# Mutating a nanobody against a Dehalobacter histidine kinase

The target, a Dehalobacter histidine kinase or possibly one domain of it: MSCVHDVVIYFEEGSKTQDYKALAVISSLKKIANIIEFYPKDIGSNDHSAEIIKEEGLRIRFSTECNLEKIRKFFFETISPKDFELGTSDH

The starting nanobody (VHH): EVQLVESGGGLVQPGRSLTLSCAASGSISSDDVMGWYRQAPGKQRELVAAILDGSTYYADSVKGRFTISRDNAKNSIYLQMNSLRPEDTALYYCARLSASRNEADYWGQGTQVTVSS

Backbone model:
């Protein structure tokens, strides 16, 4: 059974690194989940995406098995961002 | 295990072009973020370009001059360097970028690019 999840990821200071750190997070998450969409969409194309990530975080909607504790552990231990907000969509 | 082997460096005159190649072996897949770093003498290593699924990143100093590309069939990553300047002189490294750190978790040995008249 698959569930849809939403996460917001906040990165450490280092404004010029957020773009490719965001790509690396998406890469790692793809190994355990199907990415439905992410925001901002144009990561790496211009400086606007880096500023959005700095101010609002990286937002990802993805699907994987319905095991919230396992998913929280993945973000906490494997990604280890500054902070993250994880939720499960009711849709 | 992962191995990254760079090639294509050399001595060139300003304004000329070079193409760097990186052959990846081991468990490198198309889902990994790959990039090129460079380190000039006395300077910190800096990310020059990165690529994932067609999305690309470039440092401001190389935008419009350098192009990163990837050939998944050959498991290879390329850096086309046009309009080379003396300040591009550095040891260039192929790398796999890490999600949990600001740097890469695998590095090549590096290939030297020297731009001099």
């Amino acid at each position: 059974m698959s569930c849809v999840h939403d996460v917001v990821i906040y990165f450490e200071e280092g404004s010029k690194t957020q773009d490719y750190k965001a790509l690396a997070v998406i890469s790692s998450l793809k190994k355990i989940a199907n990415i439905i969409e992410f925001y901002p969409k144009d990561i790496g194309s211009n400086d606007h995406s880096a500023e959005i990530i700095k101010e609002e975080g990286l937002r990802i909607r993805f699907s994987t098995e319905c095991n919230l504790e396992k998913i929280r552990k993945f973000f906490f231990e494997t990604i280890s961002p500054k902070d993250f907000e994880l939720g499960t969509s009711d849709h | 295990e992962v191995q990254l082997v760079e090639s294509g460096g050399g001595l060139v005159q300003p304004g000329r072009s070079l193409t760097l190649s990186c052959a990846a072996s081991g468990s490198i897949s198309s889902d990994d973020v790959m990039g090129w770093y460079r380190q000039a003498p006395g300077k910190q290593r800096e990310l020059v370009a990165a690529i994932l699924d067609g999305s690309t990143y470039y440092a401001d100093s190389v935008k419009g001059r350098f192009t990163i590309s990837r050939d998944n069939a050959k498991n290879s990553i390329y850096l086309q360097m046009n309009s080379l300047r003396p300040e591009d002189t550095a040891l260039y490294y192929c790398a796999r970028l890490s999600a949990s750190r600001n740097e890469a978790d695998y590095w090549g040995q590096g290939t030297q690019v020297t731009v001099s008249s």

The target site centres on a helical stretch carrying aromatic Y20, nonpolar L23 and A24, polar S27, and positively charged K30 and K31. Strand residue F38 and loop residues D42 and I43 also belong to it.

Structures and binding effects here are a prediction model's presumably reasonable guesses, and none is measured. Numbering is sequential along each chain and follows no antibody scheme. Each round mutates the parent sequence, meaning the best binder so far.

## A50->W

Q: The starting nanobody has no reliable placement on the target, so the contacts of its CDR2 residue A50 are unknown. What does A50->W do?

A: The mutant is less likely to bind, by the model, and is dropped. Its placement is also uncertain, so no contact explains the loss.

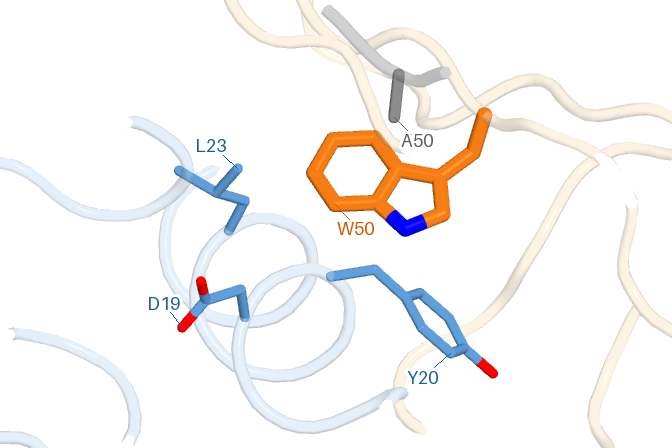
A50->W near target D19, Y20 and L23, with the old side chain gray, the new one orange and target residues blue. Throughout, dashed lines are the polar contacts of just the one model drawn; only those that persist from model to model count as bonds in the text.

## Y57->K and S100->L

Q: Neither Y57 in CDR2 nor S100 in CDR3 has a known partner. How do Y57->K and S100->L fare together?

A: By the model, binding is less likely, so the parent sequence stays. With the pose still unsettled, the added charge and the added nonpolar bulk cannot be judged separately.

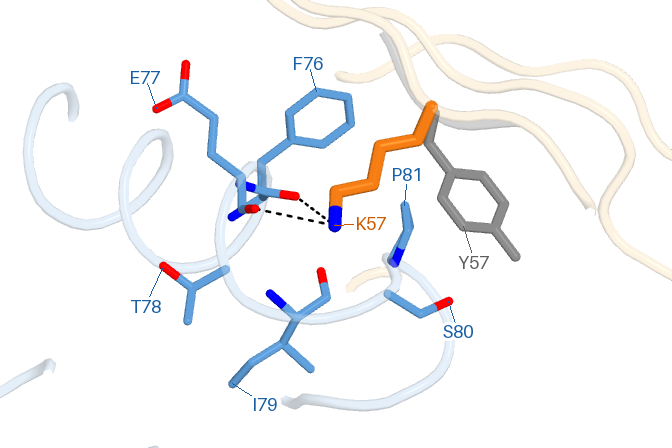
Y57->K near target residues F76 to P81, with the old binder laid onto the new pose.

## R101->Q

Q: R101->Q removes a positive charge from CDR3, at a position with no established contacts. Does it matter?

A: The predicted chance of binding hardly moves, and R101 stays. Neither version docks clearly enough to interpret.

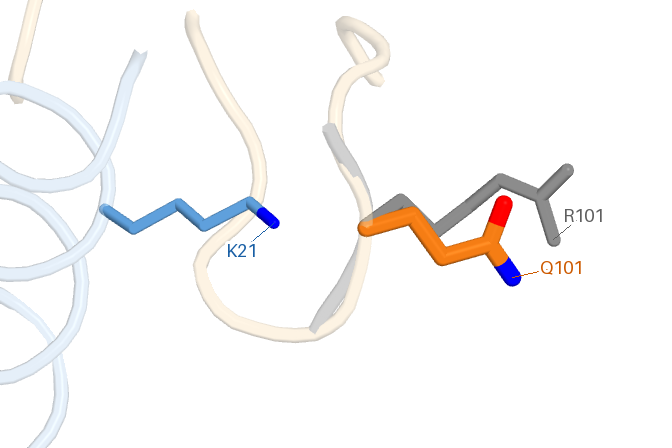
R101->Q beside target K21.

## D32->L

Q: What about D32->L, which makes an acidic CDR1 residue with undetermined contacts nonpolar?

A: The model finds this design less likely to bind, and it is discarded. No dependable pose emerges to show why.

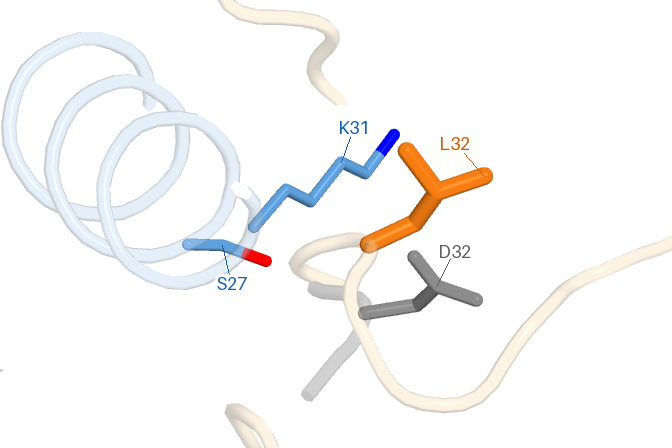
D32->L with target S27 and K31.

## S55->M

Q: S55 in CDR2 likewise has no assigned partner. What follows from S55->M?

A: The nanobody is more likely to bind, by the model, and becomes the parent sequence. It now takes a defined pose, with M55 against target L23 and F38. The long, flexible methionine probably reaches a nonpolar patch that serine cannot.

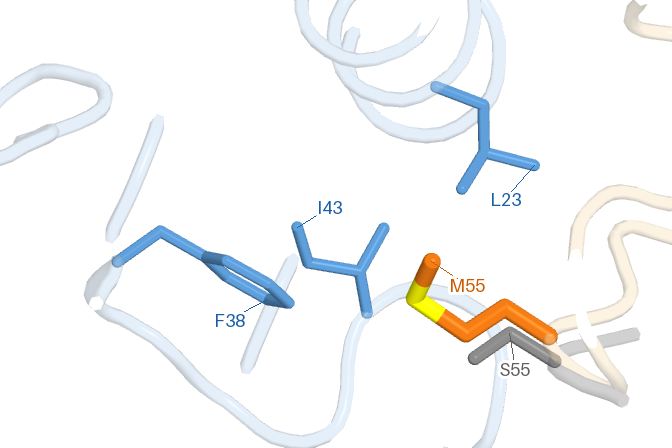
S55->M with target L23, F38 and I43.

## L97->I

Q: L97 in CDR3 rests against target Y20. Does moving its branch point with L97->I change anything?

A: Binding is about as likely as before in the model, so L97 remains. Isoleucine also meets target Y20, suggesting that either shape suits the ring.

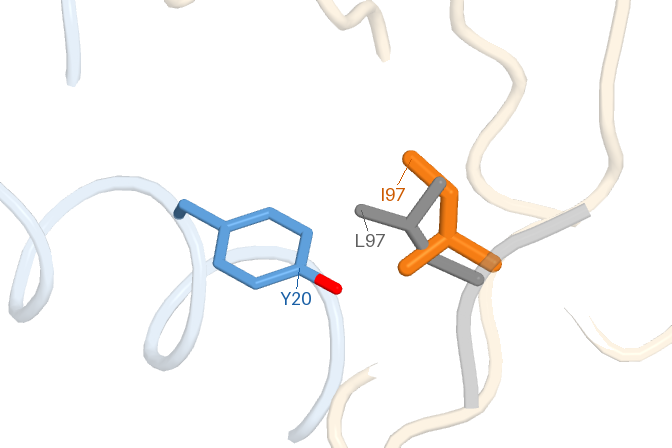
L97->I beside target Y20.

## E103->T

Q: E103 in CDR3 makes no lasting contact with the target. What does E103->T bring?

A: The prediction is essentially unchanged, and the mutation is not kept. Threonine finds no steady partner either, presumably because this position lies outside the interface.

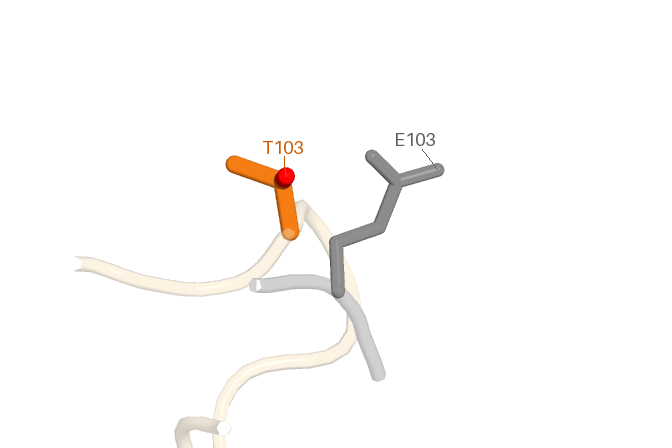
E103->T, with no target residue close enough to draw.

## M55->I and Y57->S

Q: In CDR2, M55 lies against target L23 and F38, and Y57 against target T17 and Y20. How do M55->I and Y57->S perform?

A: The pair leaves the nanobody less likely to bind, by the model, and is rejected. The defined pose disappears. Shortening both side chains may remove packing that holds CDR2 in place, though neither mutation can be blamed alone.

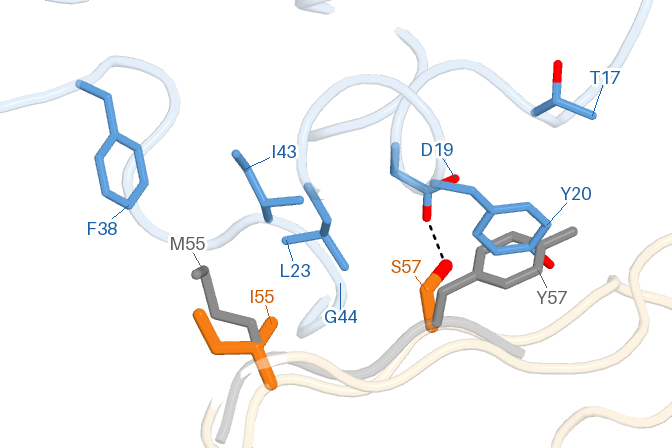
M55->I and Y57->S near target T17, Y20, L23 and F38.

## Y57->Q

Q: Binder Y57 touches target T17 and Y20. What if Y57->Q replaces its ring with a polar chain?

A: Modelled binding is about equally likely, so Y57 stays. Glutamine contacts target D19, Y20 and L23, binder M55 reaches target I43, and binder D60 no longer sits near the like-charged target D47. The ring seems dispensable, but these changes yield no net gain.

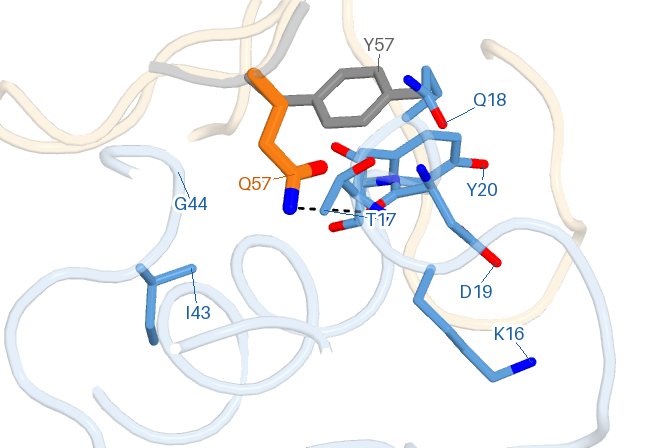
Y57->Q near target T17, D19, Y20 and I43.

## D32->Y

Q: Binder D32 now forms a salt bridge with target K31. How does D32->Y turn out?

A: Binding becomes less likely, by the model, and D32 is retained. The mutant has no trustworthy pose, plausibly because neutral tyrosine cannot replace the charge pairing.

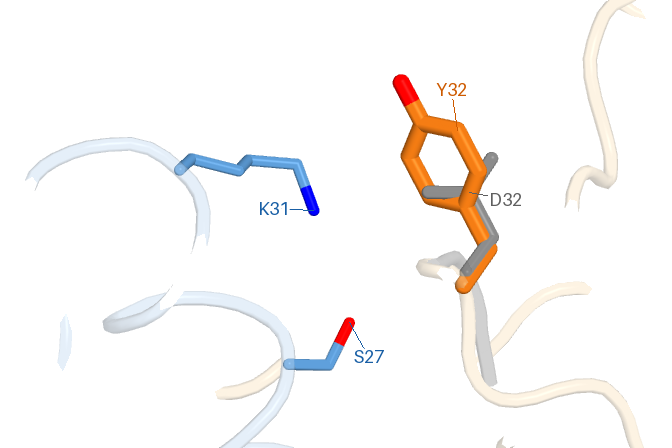
D32->Y with target S27 and K31.

## Y57->I

Q: Y57->I puts a branched nonpolar side chain where binder Y57 meets target T17 and Y20. What happens?

A: By the model, this design is more likely to bind, and it becomes the parent sequence. I57 sits against target D19, Y20 and L23, binder A99 gains target V25, and binder D60 is no longer close to target D47. Glutamine makes much the same changes without benefit, so isoleucine's nonpolar surface may be the difference.

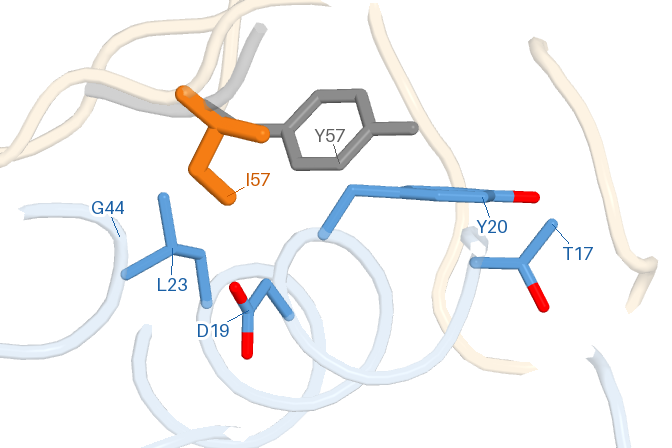
Y57->I near target T17, D19, Y20 and L23.

## S100->L

Q: Binder S100 hydrogen-bonds to the backbone of target T78 and leans on target I79. What is the effect of S100->L?

A: The model rates binding about as likely, and S100 stays. Leucine only grazes target E77, T78 and S80, while binder V33 loses target A24. The serine's hydrogen bond apparently contributes little.

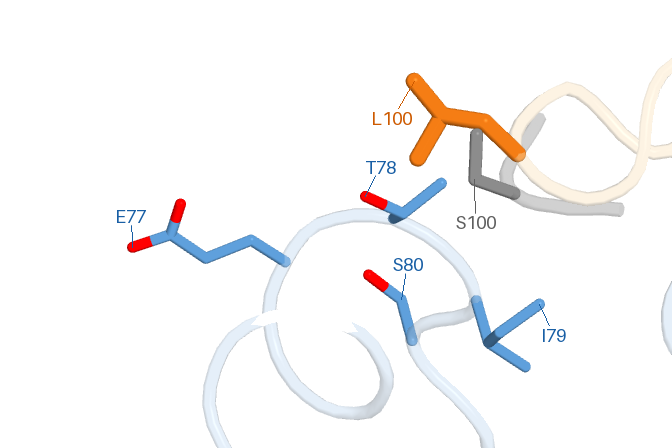
S100->L with target E77, T78, I79 and S80.

## T56->H

Q: T56 in CDR2 just brushes target I43, G44 and S45. Does T56->H make a difference?

A: It makes little difference to the prediction and is set aside. Histidine skims the same loop, so its extra bulk seems to go unused.

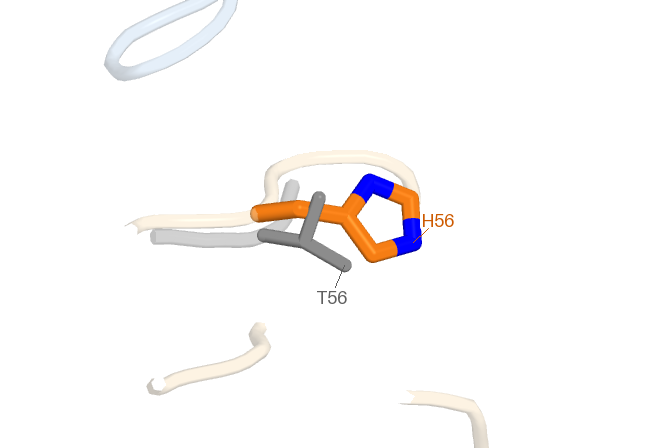
T56->H, with no target residue near enough to be shown.

## V33->M and L97->I

Q: V33 in CDR1 contacts target L23 and A24, while binder L97 contacts target Y20. What comes of combining V33->M and L97->I?

A: The result is far more likely to bind, by the model, and both mutations enter the parent sequence. M33 spans target Y20, L23 and A24, and its backbone hydrogen-bonds to target S27. I97 stays on target Y20. Binder M55 gains target D42, and binder A99 loses target V25.

Since L97->I alone is neutral in an earlier round, methionine's longer reach along the helix is the likelier cause, although the mutations may cooperate.

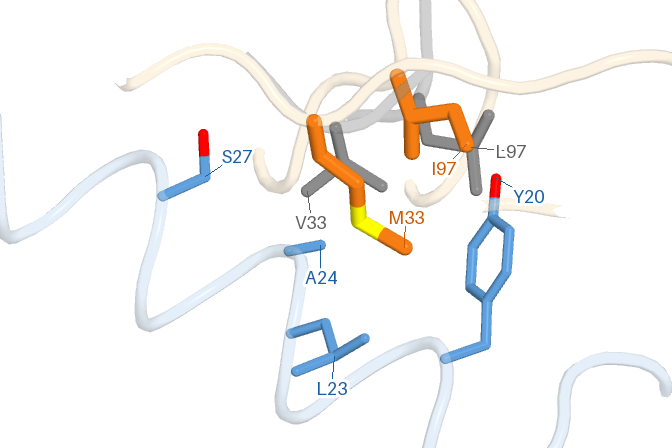
V33->M and L97->I with target Y20, L23, A24 and S27.

## M55->F

Q: Binder M55 now nestles against target L23, F38, D42 and I43. How does the aromatic mutation M55->F compare?

A: It makes binding less likely in the model, so M55 stays. Phenylalanine keeps target L23 and F38 but loses D42 and I43. A rigid ring probably follows this surface less well than a flexible chain.

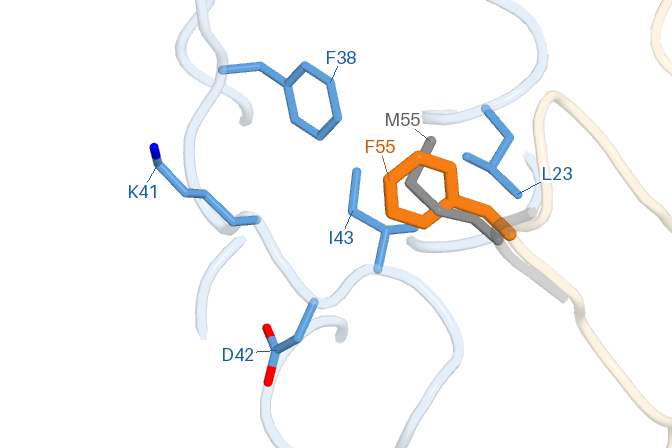
M55->F near target L23, F38, D42 and I43.

## D31->Y and N102->V

Q: D31 in CDR1 lies against target K30, forms a salt bridge with it, and hydrogen-bonds through its backbone to target S27. N102 in CDR3 touches target K16. What do D31->Y and N102->V do?

A: This design is far less likely to bind, by the model, and neither mutation is kept. Y31 retains the backbone bond and rests on target K30 and K31, but the salt bridge is gone. V102 contacts target Y20 and K21, with a backbone hydrogen bond to Y20, and binder M55 loses target D42. The new packing may fail to repay the lost charge pair, but this round cannot separate the mutations.

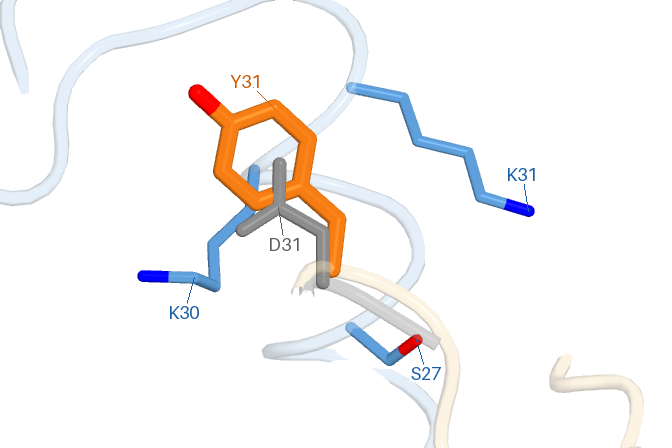
D31->Y with target S27, K30 and K31.

## M33->I

Q: Binder M33 covers target Y20, L23 and A24, with a backbone hydrogen bond to target S27. What does M33->I change?

A: By the model, binding becomes far less likely, and M33 is retained. Isoleucine touches target L23 and S27, giving up Y20, A24 and the hydrogen bond. Binder M55 trades target D42 for I26, and binder N102 gains target Y20. Like valine, isoleucine is shorter and branches near the backbone, which suggests that this position needs reach as well as nonpolar character.

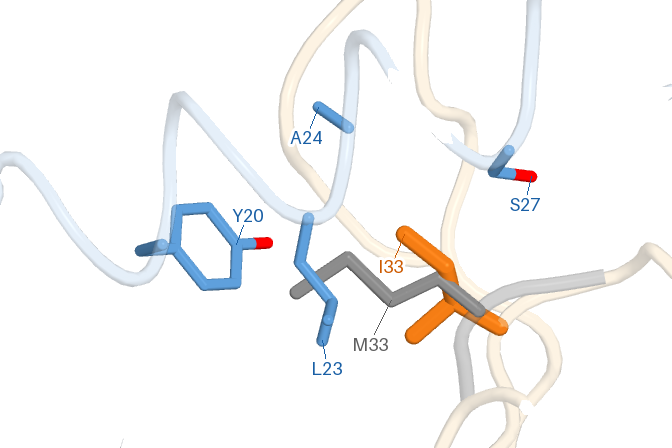
M33->I with target Y20, L23, A24 and S27.

## S100->T

Q: In the current parent sequence, S100 has only glancing contact with target T78. What does the extra methyl group of S100->T do?

A: The modelled likelihood of binding holds about level, so the parent sequence stands. Threonine meets target T78 just as lightly, and a new salt bridge between binder K63 and target D47 brings no evident benefit.

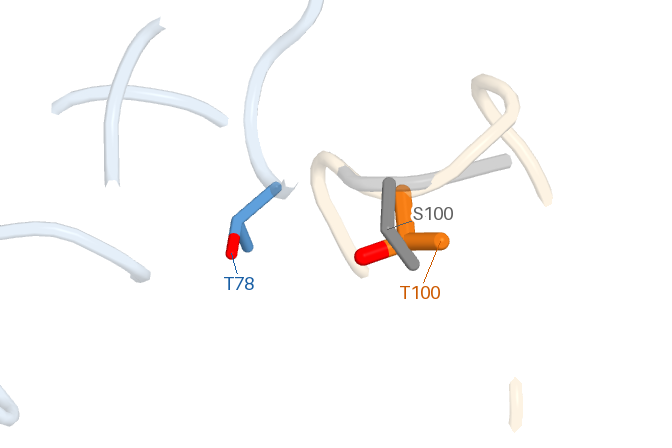
S100->T beside target T78.

## I57->S

Q: Binder I57 presses against target D19, Y20 and L23. How does I57->S fare?

A: The mutant is less likely to bind, by the model, and I57 stays. Serine hydrogen-bonds to target T17 and the Y20 backbone and still touches D19 and Y20, but loses L23. Binder M33, A50 and M55 gain contact with target S27, Y20 and I26, respectively.

Meanwhile, binder D31 loses its bond to target S27 and its packing against K30, and binder D32 loses its salt bridge to target K31. The small side chain may let the nanobody shift at CDR1's expense.

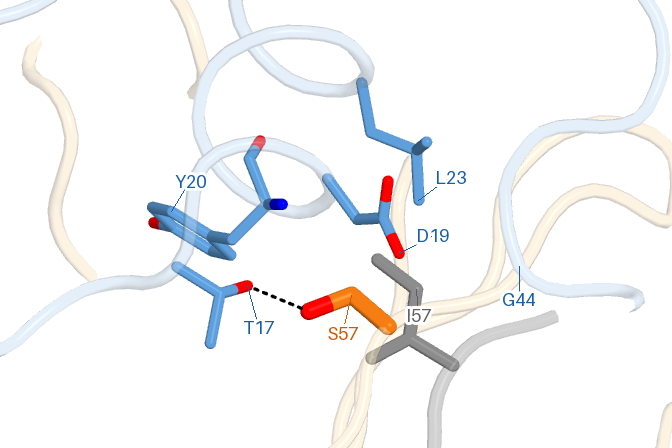
I57->S near target T17, D19, Y20 and L23.

## What this target wants from a binder

The best design carries V33->M, S55->M, Y57->I and L97->I. By the model, it is far more likely to bind than the start, and its interface is predicted with moderate confidence.

Its sequence: EVQLVESGGGLVQPGRSLTLSCAASGSISSDDMMGWYRQAPGKQRELVAAILDGMTIYADSVKGRFTISRDNAKNSIYLQMNSLRPEDTALYYCARISASRNEADYWGQGTQVTVSS

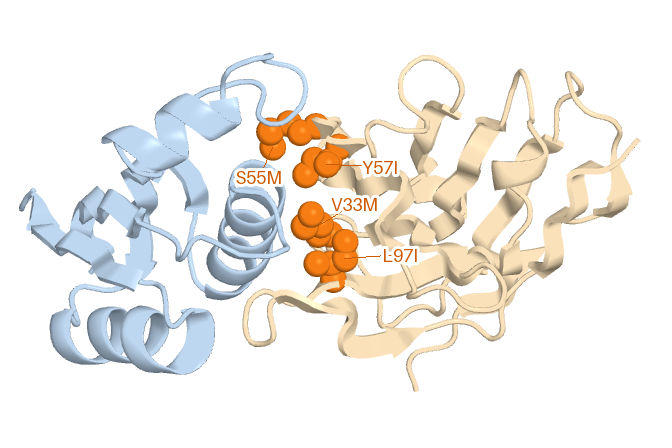
The final complex, with the target pale blue, the binder pale orange and side chains that differ from the start as orange spheres.

The predictions favor nonpolar cover over target Y20, L23 and A24. On the binder, that means long, flexible methionine at 33, another at 55 reaching target F38 and the nearby loop, and isoleucine at 57. Leucine and isoleucine look alike at 97 when compared alone. Binder L47 and L52 add packing, and binder Y37 hydrogen-bonds to target Y20, though these positions are untested.

Beside this patch, the predictions favor acidic residues facing the target's lysines: binder D31 and the untested D53 pair with target K30, and binder D32 with target K31. The single mutations tried at binder 56, 100, 101 and 103 change little.

The model disfavors isoleucine at binder 33, phenylalanine at 55, serine at 57, leucine or tyrosine at 32 and, in the starting design, tryptophan at 50. It also strongly disfavors D31->Y combined with N102->V, despite the new contacts that pair makes.